The target was a protein of unassigned function from Methylobacterium, possibly a single domain of it.

Target sequence: MAPSGPAAAICPHRFSRWAWSEGLRAGQTVALLVQDLGQAEAMRLGLVRLGLRVVCLDCAGRGQALADSLSQSDAALVVVDTNLADVYAGLMGRLASYPAVWWNGPGADYASLDLALAEQA

Starting minibinder sequence: NSSNGDKISKEELREILEKAEAGDYKKAVEIAEEIVAGIDDQTARNVLNNAKVLAAVSAISPSAYEDAAEDFKEYVKKLIAQ

All structures and binding outcomes described here were computed, with no affinity measurements behind them.

The first variant of the binder was E18->K + V57->F. E18, in helix 1, had no lasting contact with the target, while V57, in helix 3, grazed target A85 and A89. The pair underperformed the starting design in silico. K18 stayed off the interface, and F57 rested against target A85, A89 and W103. The added contact did not explain the decline, and the starting design remained the current lead.

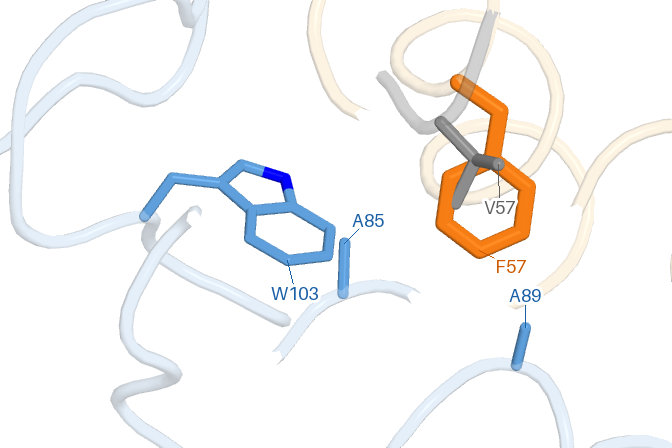
Binder V57->F beside target A85, A89 and W103, with the old side chain in gray, the new one in orange and target residues in blue. Throughout, dashed lines are the polar contacts of just the one model drawn; the discussion ignores those that don't recur across predictions.

A64->Y + D71->P altered helix 4, where A64 lay against target D86 and D71 brushed target A89 and M92. Computed binding went down. Y64 still met D86, and P71 leaned on M92. Tyrosine may have been too bulky, or proline, which lacks a backbone amide hydrogen, may have strained the helix.

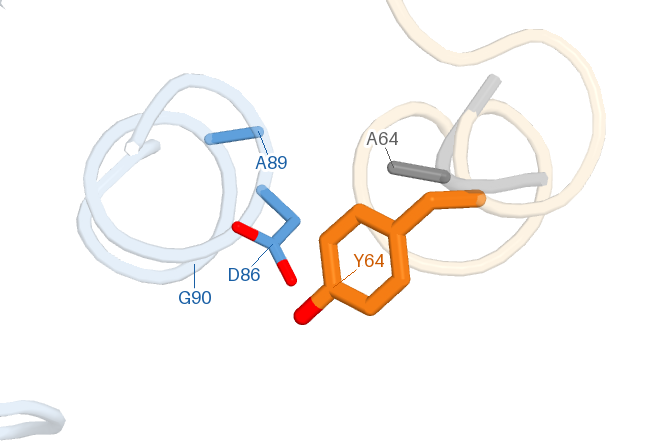
Binder A64->Y with target D86, A89 and G90.

K26->I replaced a helix 2 lysine that formed a salt bridge with target D109 and touched target Y110. The mutation was predicted to be tolerated, leaving the current lead in place. I26 gave up the salt bridge and only skimmed Y110. The ion pair probably contributed little, as is common where water competes for both charges.

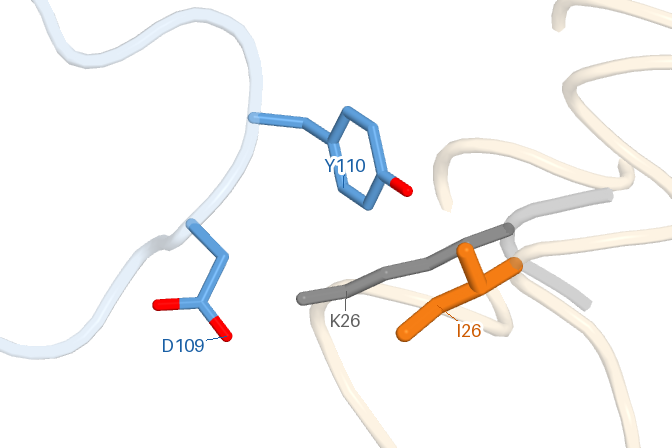
Binder K26->I near target D109 and Y110.

In A56->I + Y75->L, the original residues sat against target aromatic rings, A56 of helix 3 on W103 and Y75 of helix 4 on Y98. This variant was a far poorer predicted binder. I56 reached target W103, A108 and Y110, but L75 made no stable contact. Binder V53 also lost target V101, and binder I60 lost W103 and A108. The branched isoleucine may have wedged helix 3 away, although removing the ring at 75 could also have mattered.

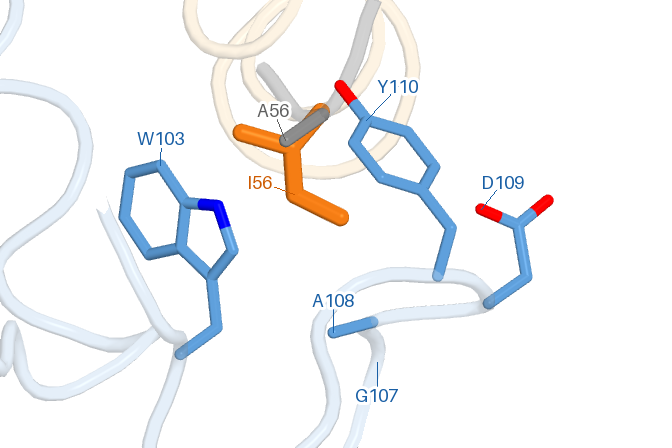
Binder A56->I among target W103, G107, A108, D109 and Y110.

N50->F + D67->K changed a helix 3 asparagine that touched target Y98 and a helix 4 aspartate with no regular partner on the target. Computed binding went up sharply, and the variant became the current lead. F50 lay against both M92 and Y98 of the target, while K67 remained free. Binder A56 additionally reached target Y110, and binder V57 reached W103. A phenyl ring plausibly suited the methionine and tyrosine surface better than a polar amide, though neither mutation was tested alone.

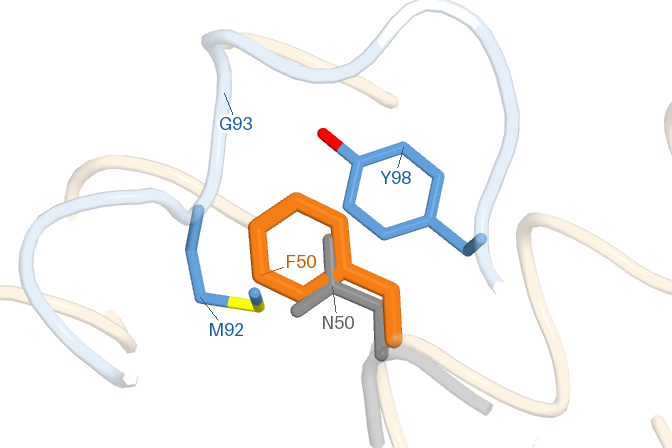
Binder N50->F with target M92, G93 and Y98.

I60->F enlarged a helix 3 residue that contacted target T82, A85, W103 and A108. It outperformed the current lead in silico and was carried forward. F60 kept those partners and added target G107, while binder A64 and K67 settled against target A85 and A89, respectively. The broad, flat ring probably filled the space between W103 and the neighbouring target loops more completely.

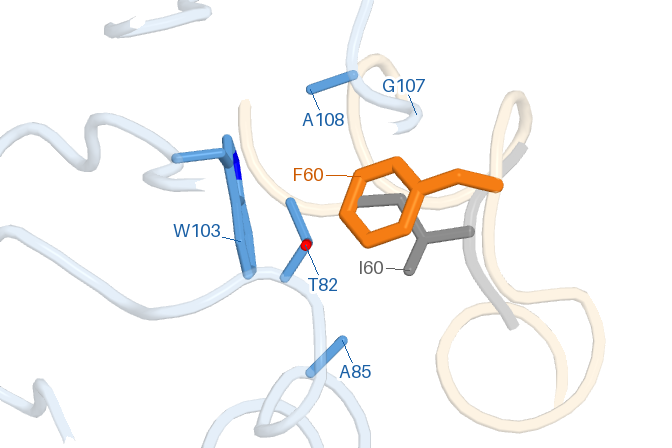
Binder I60->F amid target T82, A85, W103, G107 and A108.

K26->R kept the positive charge of a lysine whose contact was now just the salt bridge to target D109. Computed binding held level, and the mutation was not retained. R26 preserved the bridge and also leaned on target Y110. Together with the isoleucine result, this suggested a permissive position.

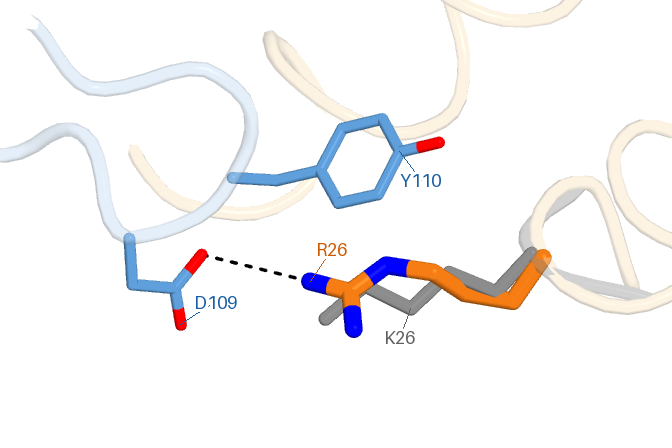
Binder K26->R near target D109 and Y110.

F60->S put a small polar side chain in place of the ring that touched target T82, A85, W103, G107 and A108. The change was predicted to be severely damaging. S60 had no persistent contact, and the interface shifted: binder V53, A56 and V57 left target V101, Y110 and W103, respectively, while binder V53, V57 and D71 met target A89, A85 and G93. The ring appeared to have anchored helix 3 in position.

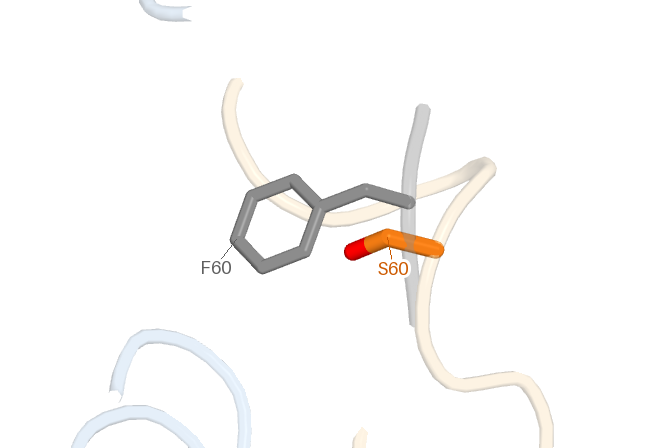
Binder F60->S, with the previous binder superimposed on the new pose.

F60->M + D71->W exchanged the same ring for a flexible chain and enlarged an aspartate that lightly touched target M92. The variant underperformed in silico. M60 retained the ring's partners except target A108, and W71 covered target M92 and G93. In helix 4, binder S63 and the A64 backbone lost their hydrogen bonds to target D86, and A64 parted from target A85. Looser packing at 60 or displacement of helix 4 by the tryptophan could have been responsible.

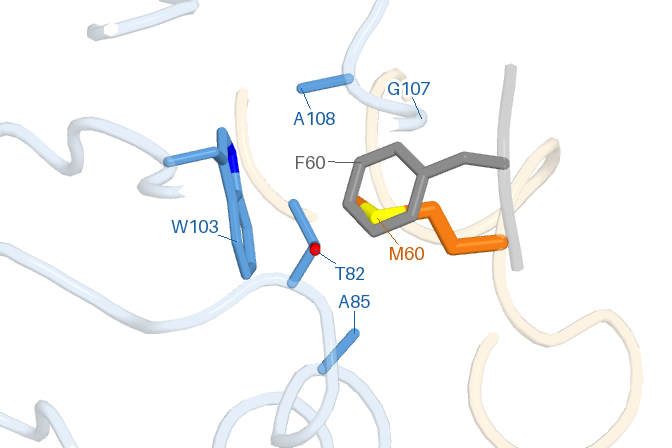
Binder F60->M with target T82, A85, W103, G107 and A108.

A64->M + K67->F placed large hydrophobic groups on helix 4. A64 had nestled against target A85 and D86, its backbone hydrogen-bonded to the latter, and K67 had rested on target A89. Computed binding went down steeply. M64 touched D86 and A89 without the backbone bond, and F67 found no steady partner. Helix 3 contacts from V53, A56 and V57 to target V101, Y110 and W103 also disappeared. As with tyrosine, bulk at 64 may have prevented close approach, though both substitutions came with a second mutation.

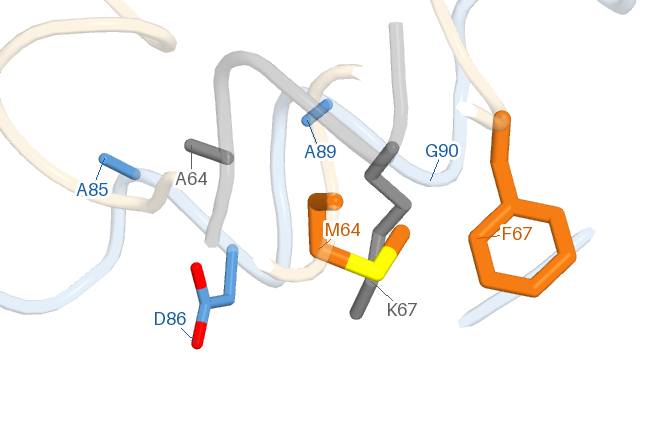
Binder A64->M + K67->F opposite target A85, D86, A89 and G90.

F60->R + S61->V replaced the ring lying on target W103 and its neighbours, along with a loop serine that grazed target A85 and D86. The result was a poorer predicted binder. R60 hydrogen-bonded to the backbone of target G107 but lost the ring's packing, while V61 touched D86. Binder S63 no longer bonded to D86, and binder V53 and A56 left target V101 and Y110. A charged group seemed a poor substitute in this largely nonpolar site.

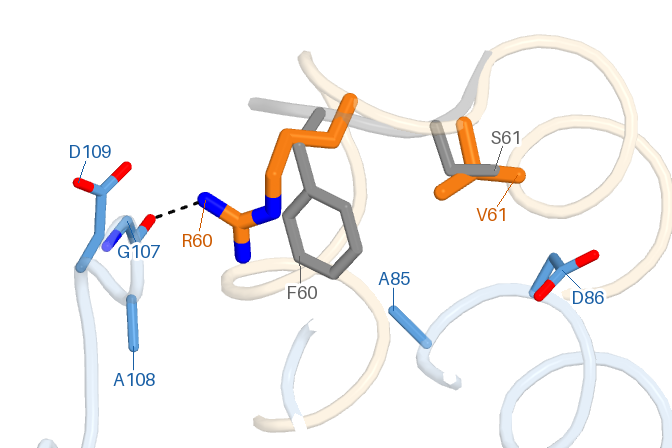
Binder F60->R + S61->V near target A85, D86, G107, A108 and D109, with the previous binder superimposed on the new pose.

K67->E reversed the charge of the residue resting on target A89. Predicted binding was essentially unchanged, and the current lead kept its lysine. E67 touched the same alanine, suggesting that the contact used the carbon stem common to both side chains and depended little on charge.

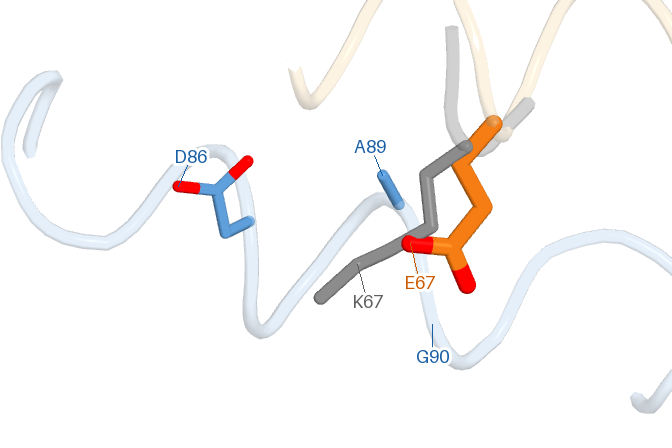
Binder K67->E with target D86, A89 and G90.

K52->R + F60->W altered a helix 3 lysine lying against target Y110 and the phenylalanine seated by target W103. The combination was predicted to be damaging. R52 made no lasting contact, whereas W60 kept all the phenylalanine's partners and hydrogen-bonded to the backbone of target G107. However, binder S63 and A64 lost their bonds to target D86, and A64 left A85. Accommodating the larger indole may have shifted the start of helix 4.

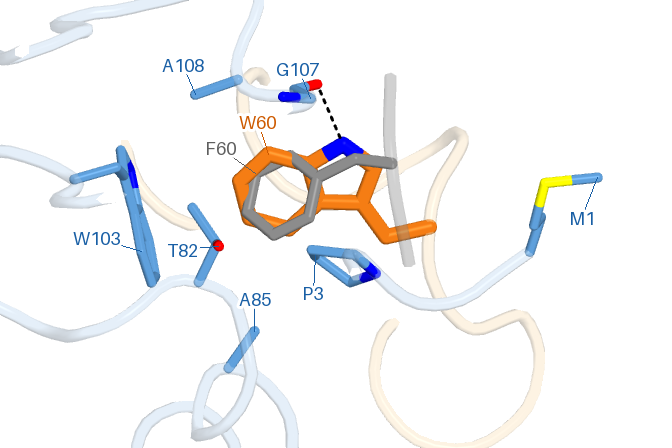
Binder F60->W among target M1, P3, T82, A85, W103, G107 and A108.

K52->R + A55->Y changed two helix 3 residues that both touched target Y110. This pairing was predicted to be advantageous and became the current lead. R52 now lay against Y110 and hydrogen-bonded to it, and Y55 contacted the same ring. Binder K67 also gained target G90, and binder A68 gained A89. Since arginine had not engaged Y110 in the preceding variant, the new tyrosine may have helped position it, but their separate contributions remained unresolved.

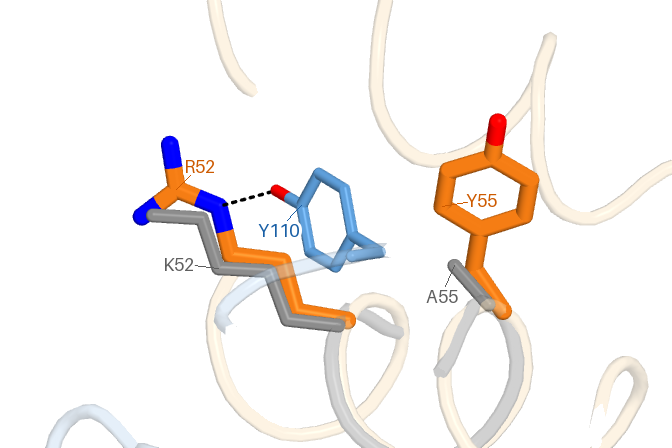
Binder K52->R + A55->Y beside target Y110.

In N46->F + S61->T, the helix 3 asparagine had touched target Y98 and hydrogen-bonded to its backbone, while the serine had skimmed target A85 and D86. The variant underperformed by a wide margin in silico. F46 contacted target S97 and Y98 without the hydrogen bond, and T61 met A85. Binder A64 lost A85 and its bond to D86, and binder K67 lost target A89. An unsatisfied target backbone group, crowding by a branched residue at 61, or both could account for the drop.

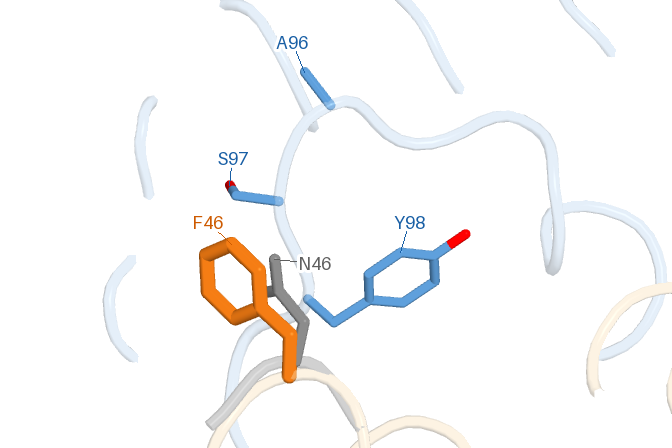
Binder N46->F with target A96, S97 and Y98.

A56->S + F60->I added a hydroxyl to the alanine touching target W103 and Y110, and restored isoleucine where the ring spanned target T82, A85, W103, G107 and A108. Computed binding went down. S56 kept its neighbours and hydrogen-bonded to W103, and binder E33 and S61 formed hydrogen bonds to target Y110 and D86. Yet I60 missed G107, binder S63 and A64 lost their bonds to D86, and A64 left A85. The new polar contacts apparently failed to compensate, consistent with the earlier preference for phenylalanine over isoleucine.

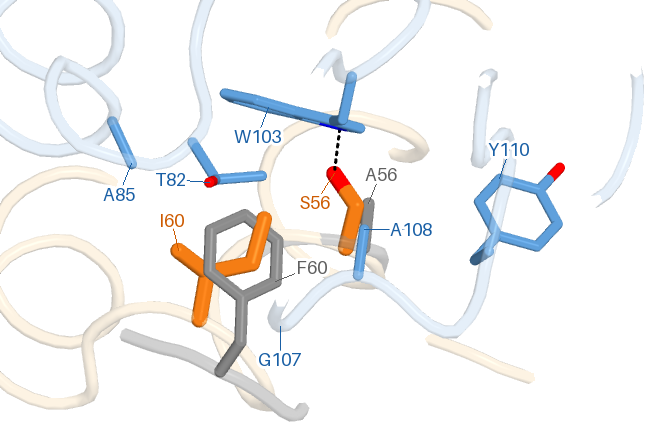
Binder A56->S + F60->I with target T82, A85, W103, G107, A108 and Y110.

The best design of the series carried N50->F + K52->R + A55->Y + I60->F + D67->K. It was a far better predicted binder than the starting design, and its interface was modelled with confidence.

Final sequence: NSSNGDKISKEELREILEKAEAGDYKKAVEIAEEIVAGIDDQTARNVLNFARVLYAVSAFSPSAYEKAAEDFKEYVKKLIAQ

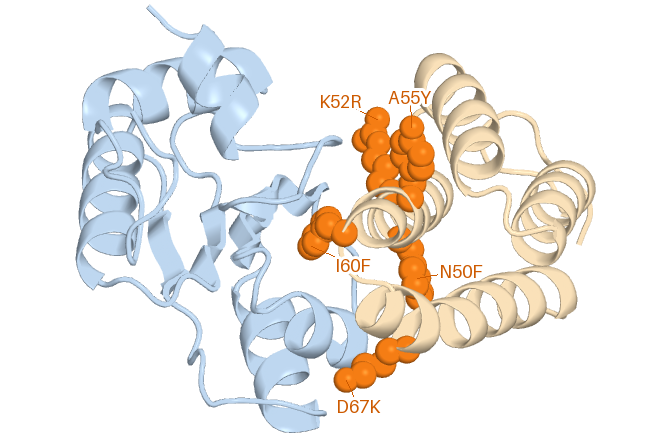
The whole final complex, with the target in pale blue, the binder in pale orange and side chains that differ from the start as orange spheres.

For this target, the predictions favored a largely hydrophobic face on binder helix 3, extending from target M92 and Y98 to W103 and Y110. The clearest preference was for phenylalanine at binder position 60: isoleucine was poorer, serine far poorer, and paired mutations including methionine, arginine or tryptophan also fell short. On evidence from paired mutations, the predictions also favored binder F50 against target M92 and Y98, and binder R52 with Y55 against target Y110. Between these larger residues, the best design kept compact nonpolar side chains at V53, A56 and V57.

Hydrogen bonds flanked that face, from binder N46 and N49 to the backbone of target Y98, and from binder S63 and the A64 backbone to target D86. The predictions favored preserving this arrangement, along with binder Y75 against Y98, while charge at binder positions 26 and 67 mattered little. They disfavored variants with added bulk at 56, 57 or 64, branching at 61, or proline or tryptophan at 71, although none of these changes was tested alone. Extra local contacts brought no predicted benefit when they came at the expense of the close fit of helices 3 and 4 against the target.